A glutamate sat midway along a helix of the target, between acidic neighbors on one side and a hydrophobic patch on the other. The target was a transcriptional antiterminator from Gammaproteobacteria, and the starting design was a 91-residue minibinder.

Target sequence: MMPVQPLSCDLHDYIEIACLYSYALKLTLTDSTVINAVAIDTKTSNKQEFIVVKDVKVESGKPEWTDNEHSLVEIPLKSLDKIEALSLNAKFGVIKF

Starting binder: MSAEDFSLAFQLRILRFIRKQFKSMSRKELRERVFAFFRDNPDFAALGLTPAEFESPEFQRLFGPVFDRFYSYLKARARRRKARRARRARQ

Predicted structure:
């Protein structure tokens, strides 16, 4: 069984707010990958928490993330270092993990 | 003025209240209960509101759409979670 460190209630709730309003996010992963995506949902599977996003674009210069392939991507919260809200009226700026 | 103009504290209070109560009452009843909760617990400064703003016609008109967004999000999430549970049960 894979242990999952519980997130604070506030962090999870902020992610749900992002999903509720479909925020555009900049996500920095623990391996330093940076992507842009739109928040869709939260999910728990095998005691691990995920953010579900769409319209993923890799900020390192990959140009072909097209809107024609709308695949939902599930990103484990434990793989995230930081989430930045890019939407103009967002209720938070940065979530550090 | 849009739903996103409400403070983060206000947004979090609605989310937490609706999430806790979502399965136990109708949409209309839940909307009335959420509004009554804020009215009956007047810590408006922590919510980024004045009492006058809370009682204003503008706030009253905006509350319904804000509630509807939270309710719809939670309803959709519940539907997705039920579908995932059903798939796991078949494995």
């Amino acid at each position: 069984m894979m242990p999952v460190q519980p997130l604070s209630c506030d962090l999870h709730d902020y992610i749900e707010i992002a999903c509720l309003y479909s925020y555009a996010l900049k996500l920095t992963l623990t391996d330093s990958t940076v992507i842009n995506a739109v928040a869709i949902d939260t999910k728990t599977s095998n005691k691990q928490e995920f953010i579900v996003v769409k319209d993923v674009k890799v900020e390192s210069g990959k140009p072909e993330w097209t809107d024609n392939e709308h695949s939902l991507v599930e990103i484990p919260l434990k793989s995230l270092d930081k989430i930045e809200a890019l939407s103009l009226n967002a209720k938070f700026g940065v979530i550090k993990f | 003025m849009s739903a996103e103009d409400f403070s983060l504290a206000f947004q979090l209070r609605i989310l937490r209240f609706i999430r806790k109560q979502f399965k136990s009452m109708s949409r209309k009843e839940l909307r009335e209960r959420v509004f009554a909760f804020f009215r009956d617990n007047p810590d408006f400064a922590a919510l980024g509101l004045t009492p006058a703003e809370f009682e204003s016609p503008e706030f009253q008109r905006l509350f319904g759409p804000v509630f509807d967004r939270f309710y719809s999000y939670l309803k959709a999430r519940a539907r997705r979670r039920k579908a995932r549970r059903a798939r796991r049960a078949r494995q």

The structures here were modeled, and every effect on binding is a prediction drawn from them, not a measurement.

That glutamate was E16. The binder's first helix lay against the target's D10, D13, Y14, I17 and Y21, with the loop before it meeting the target's K91. Its fifth helix crossed the target's E16, C19 and L20 and continued to a strand bearing D41, T42 and K43. Each candidate was compared with its parent, the best design up to that point, and all substitutions were in the binder.

The first candidate carried R77K, in the fifth helix, where arginine formed a salt bridge with the target's E16. The predicted outcome for engagement of the target was an improvement. Lysine kept that bridge, added another to D41, and hydrogen-bonded to T42, including its backbone. Its compact charged tip probably fitted among these partners better than arginine's broad, flat one. This candidate became the parent.

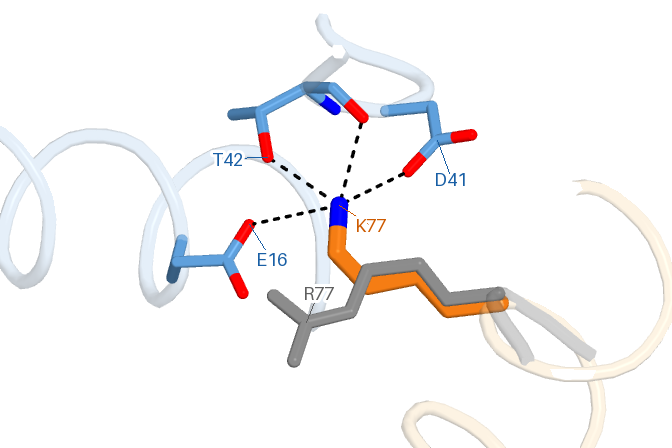
R77K beside the target's E16, D41 and T42, with the old side chain in gray, the new one in orange and target residues in blue. Here and below, any dashes link polar atoms that lie close in one sampled model; the description keeps to bonds found in a majority of the models.

K75R changed a nearby lysine that had no lasting contact with the target. Relative to the parent, it was predicted to bind about the same. Arginine found no partner either, as suited a position away from the interface, and the parent stayed.

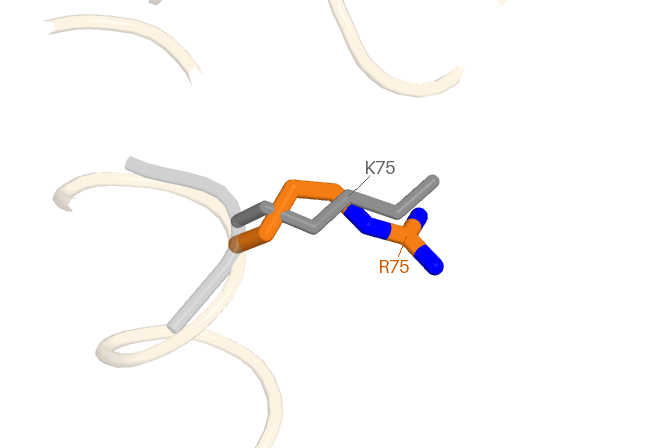
K75R, with no target residue close enough to be drawn.

K77F replaced the lysine linking the target's E16, D41 and T42. Were it adopted, the target was expected to be held far more weakly. The binder could no longer be placed with confidence. A phenyl ring offers neither charge nor a hydrogen-bond donor, so it probably left this acidic cluster unsatisfied.

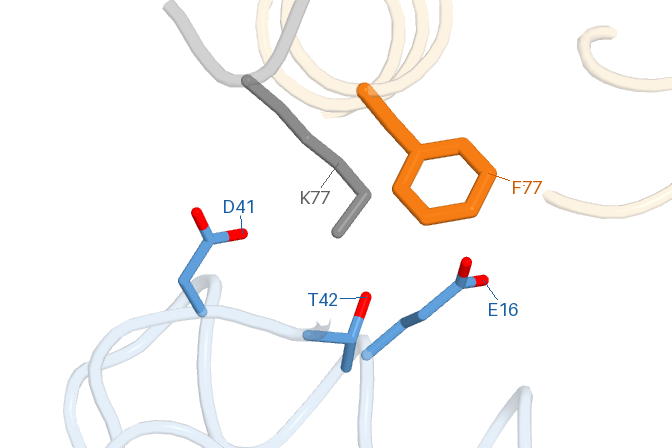
K77F with the target's E16, D41 and T42.

R16G, in the first helix, removed an arginine that bridged to the target's D10 and D13. This variant was computed to bind less tightly than the parent. Glycine made no steady contact, and the binder's L12, L15 and R19 lost contacts with Y14 or D13, although R19 picked up E16. The missing bridges were one possible cause, but glycine also destabilizes helices and may have loosened the whole segment.

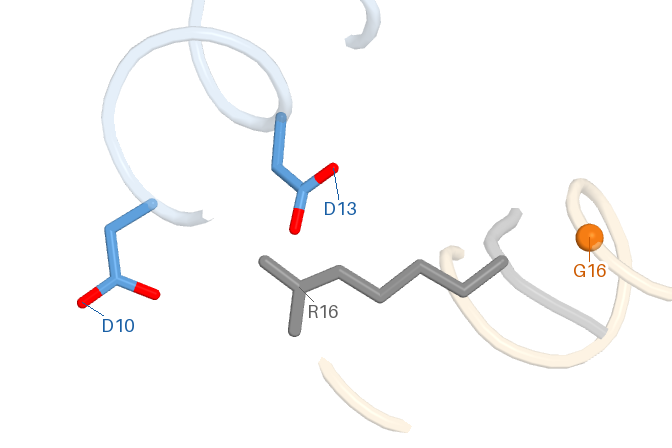
R16G with the target's D10 and D13.

The next candidate combined L8E and R80F. The binder's L8 had packed against the target's Y14 and K91, while R80 lay against D41 and formed a salt bridge with it. The modeled outcome was a large loss, with no reliable bound arrangement. One substitution put charge at a hydrophobic contact and the other took it from an ionic one, so either or both could have been responsible.

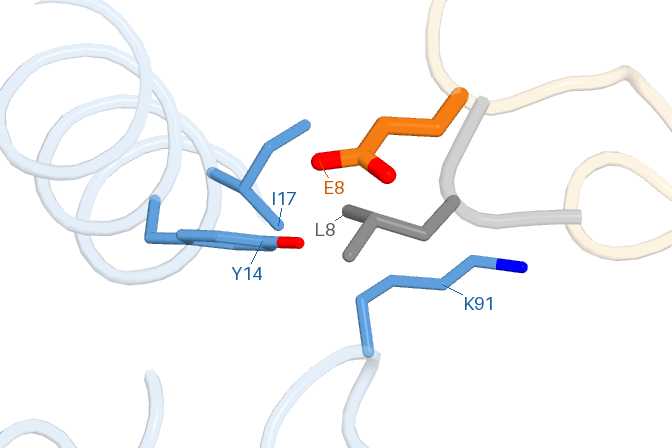
L8E with the target's Y14, I17 and K91.

D5Q altered a residue in the opening loop that only grazed the target's K91. Compared with the parent, predicted binding was about the same. Glutamine made no persistent contact, suggesting that the aspartate had contributed little despite the nearby positive charge. It was not kept.

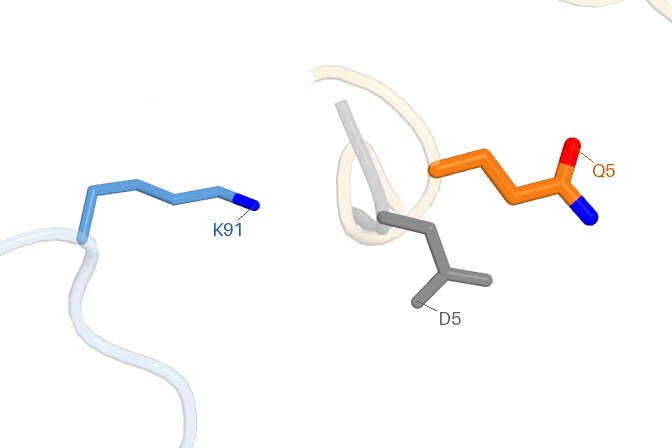
D5Q with the target's K91.

R19M replaced a first-helix arginine paired with the target's D13. With this substitution, the hold on the target was expected to be weaker. Methionine merely brushed E16, and the binder's L15 and F70 lost their packing against D13 and I17, respectively. Methionine has much of arginine's length but none of its charge, which probably mattered beside these two acids.

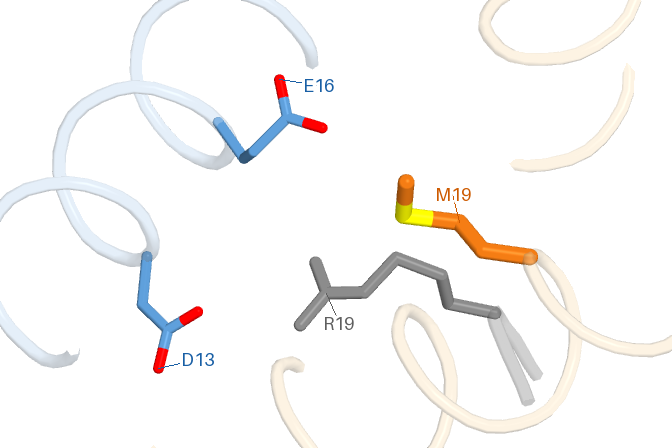
R19M with the target's D13 and E16.

Y73A trimmed a fifth-helix tyrosine that hydrogen-bonded to the target's E16 and packed against E16, C19 and L20. The variant was predicted to bind far less tightly than the parent, and its position on the target became uncertain. Tyrosine seemed well suited to this boundary between polar and hydrophobic surface, offering a hydroxyl to one and a ring to the other.

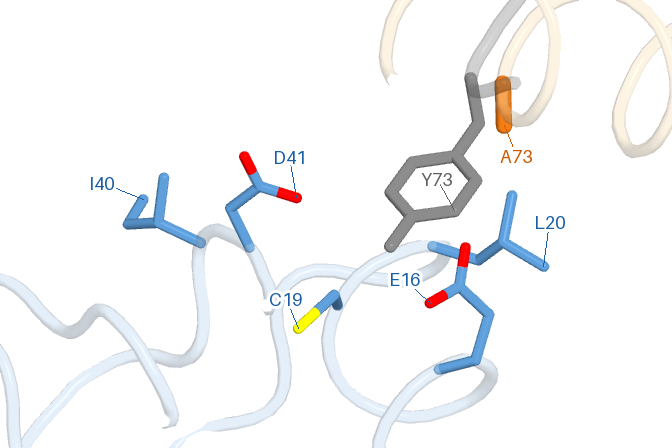
Y73A with the target's E16, C19, L20, I40 and D41.

F6A changed a loop residue whose backbone hydrogen-bonded to the target's K91. The computed result for engagement was a loss. Alanine made no steady contact, and the binder's L15 and F70 came away from D13 and I17. Since alanine has the same backbone groups, the effect was probably indirect, perhaps through the shape of the loop.

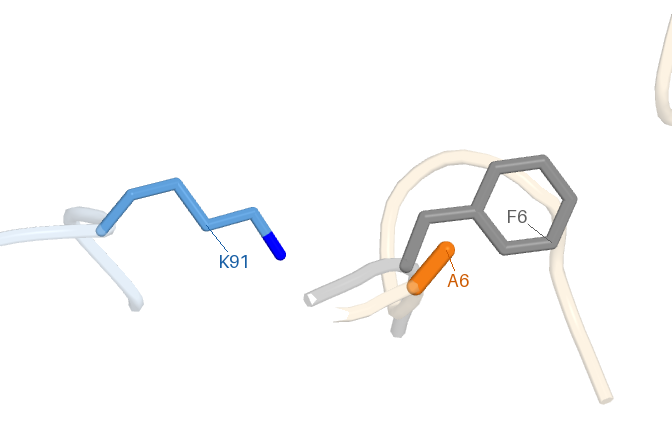
F6A with the target's K91.

Another candidate paired Q11M with Y73A. The binder's Q11, in the first helix, had packed against and hydrogen-bonded to the target's Y21, while Y73 covered E16, C19 and L20. Relative to the parent, the pair was predicted to bind worse. Methionine kept only the packing on Y21, alanine reached only L20, and the binder's K77 lost its bridge to E16. The predicted loss was milder than with Y73A alone, though the contacts did not clearly explain why. The parent still carried only R77K.

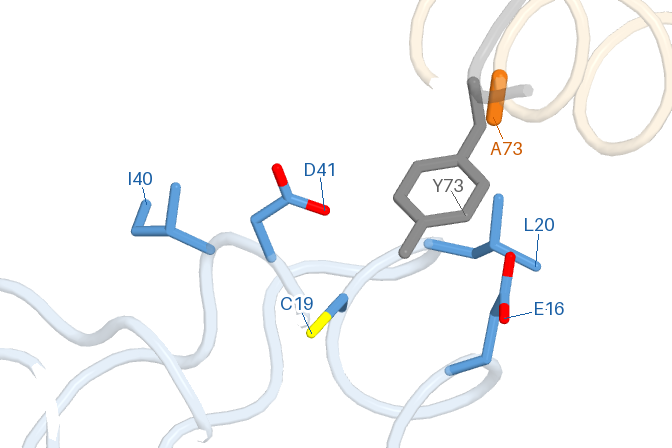
Y73A in the candidate that also carried Q11M, with the target's E16, C19, L20, I40 and D41.

D40E lengthened an acidic side chain in the binder's second helix that had no steady target contact. If it were adopted, the target was expected to be held about equally tightly. Glutamate likewise reached nothing on the target, and the substitution was left behind.

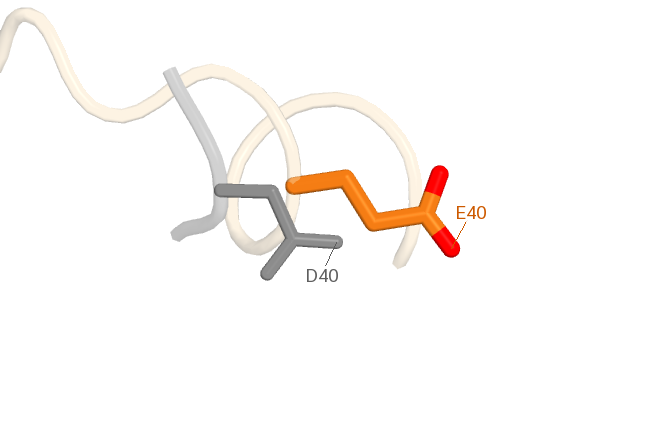
D40E, with no target residue near enough to be drawn.

D40E then appeared together with L8A, which shortened the leucine resting on the target's Y14 and K91. This variant was modeled as binding less tightly than the parent. Alanine scarcely reached either residue, and E40 again made no contact. Because D40E alone had been neutral, the lost hydrophobic bulk at position 8 was the likely cause.

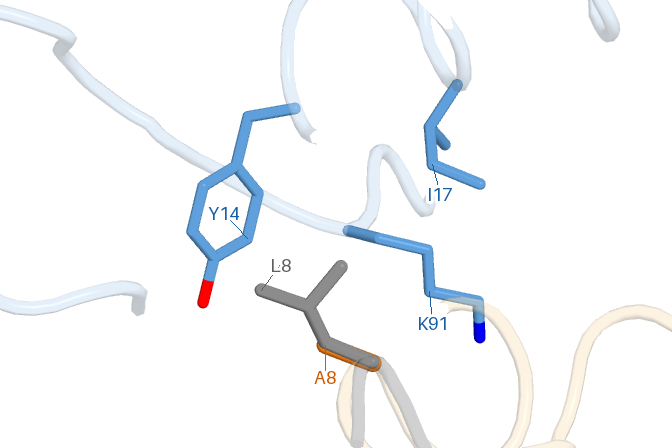
L8A with the target's Y14, I17 and K91.

L8I changed the same leucine, packed on Y14 and K91, and came with V66M, at a fifth-helix valine that had no lasting target contact. The predicted outcome was an improvement. Isoleucine kept both contacts and added the target's I17, while methionine lightly touched Y21. Both may have helped cover the hydrophobic patch, but neither was tested alone. The pair joined R77K in the new parent.

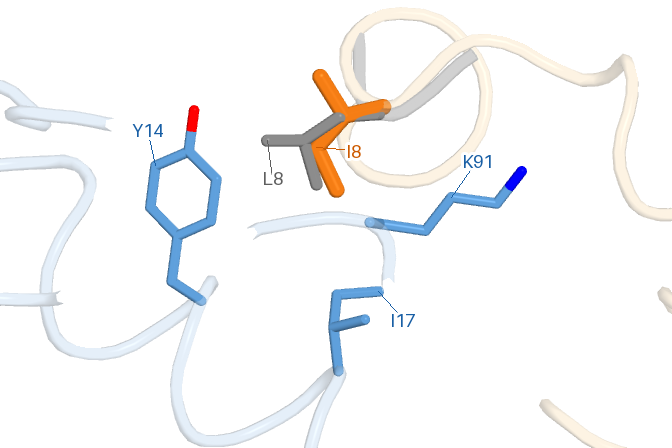
L8I with the target's Y14, I17 and K91.

R80L replaced the arginine that packed against and bridged to the target's D41. Against the new parent, it was predicted to bind worse. The binder shifted, leucine settled on the target's L72, and the binder's Y73 lost its contacts with E16. The new hydrophobic contact apparently did not repay the loss of a charge pair that had helped position the fifth helix.

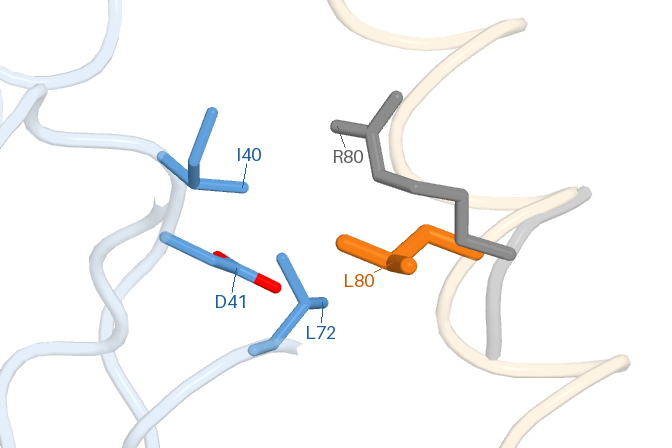
R80L with the target's I40, D41 and L72, the old binder laid onto the new pose.

F6K and R84L came together. The binder's F6 had made the backbone hydrogen bond to the target's K91, and R84, late in the fifth helix, lay against the like-charged K43. With both in place, the expected hold on the target was about as tight as before. K6 made no steady contact and L84 only skimmed K43, while the binder's D5 and R88 gained hydrogen bonds to the target's Y14 and S45. Relief of charge repulsion may have offset a cost in the loop, or both substitutions may have mattered little. Neither was kept.

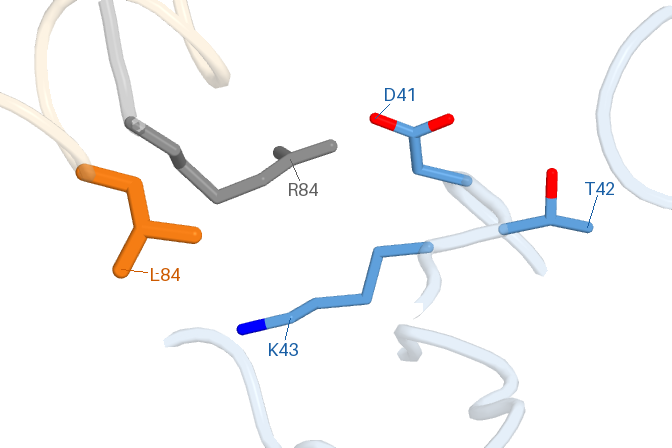
R84L with the target's D41, T42 and K43.

F70L replaced a fifth-helix phenylalanine packed against the target's L20 and Y21. The variant was computed to bind less tightly than the parent. Leucine retained L20 but lost Y21, suggesting that the reach of the aromatic ring mattered as well as its hydrophobicity.

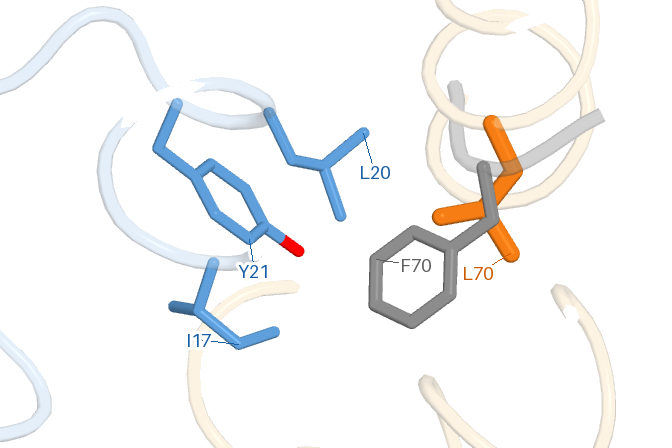
F70L with the target's I17, L20 and Y21.

R16Q revisited the arginine bridging the target's D10 and D13. The predicted outcome for engagement was essentially no change, and the parent stayed. Glutamine made no steady contact, so those bridges appeared dispensable, at least in this parent. Since glutamine sits comfortably in a helix, the earlier predicted loss with R16G may have owed more to glycine's flexibility than to the missing charge.

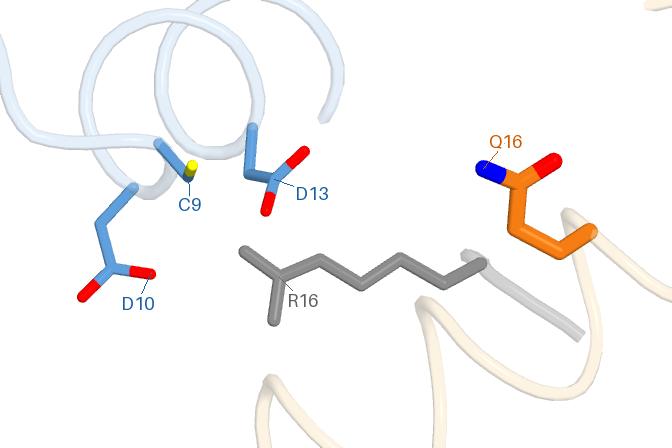
R16Q with the target's C9, D10 and D13.

Q11D put an acid in place of the glutamine that packed against and hydrogen-bonded to the target's Y21. Relative to the parent, it was predicted to bind better. Aspartate kept both interactions, packed against I17 and K91, and formed a salt bridge with K91. Nearby, the binder's I8 gained the target's F92, and A3 took over from E4 in a backbone hydrogen bond to K91. The short carboxylate probably succeeded by serving the tyrosine and the lysine at once. This substitution was kept.

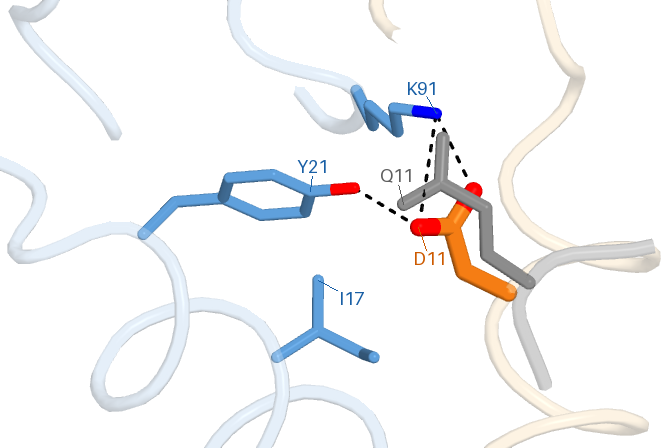
Q11D with the target's I17, Y21 and K91.

That candidate was the best overall. It carried R77K, L8I, V66M and Q11D, had a confidently modeled interface, and was predicted to bind far better than the starting design.

Final binder: MSAEDFSIAFDLRILRFIRKQFKSMSRKELRERVFAFFRDNPDFAALGLTPAEFESPEFQRLFGPMFDRFYSYLKAKARRRKARRARRARQ

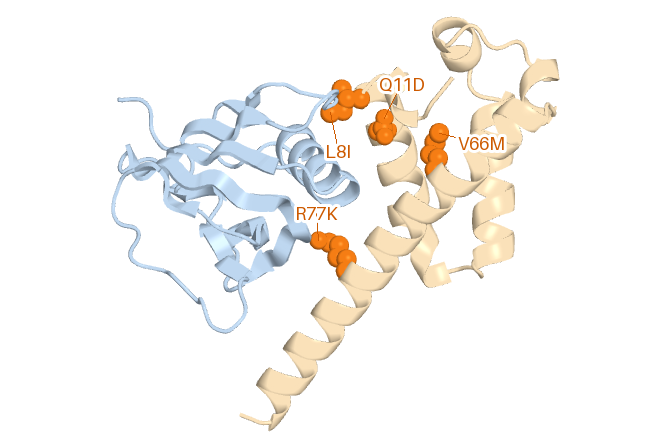
The final complex, with the target in pale blue, the binder in pale orange and the side chains that differ from the start as orange spheres.

For this target, the predictions favored positive charge facing the acidic surface: lysine at binder position 77 among E16, D41 and T42, arginine at 80 beside D41, and arginine at 19 near D13 and E16. They favored aromatic rings over the hydrophobic patch, with tyrosine at 73 spanning E16, C19 and L20, and phenylalanine at 70 on L20. At the other end of the site, they favored aspartate at 11 between Y21 and K91, and a bulky aliphatic residue at 8 against Y14 and I17, the best version being isoleucine accompanied by methionine at 66.

Binder positions 5, 40 and 75 tolerated the conservative substitutions tried, and 16 tolerated the loss of its charge. The predictions argued against hydrophobic replacements at 19, 77 and 80, smaller side chains at 70 and 73, alanine at 6 or 8, and glycine at 16 in the first helix.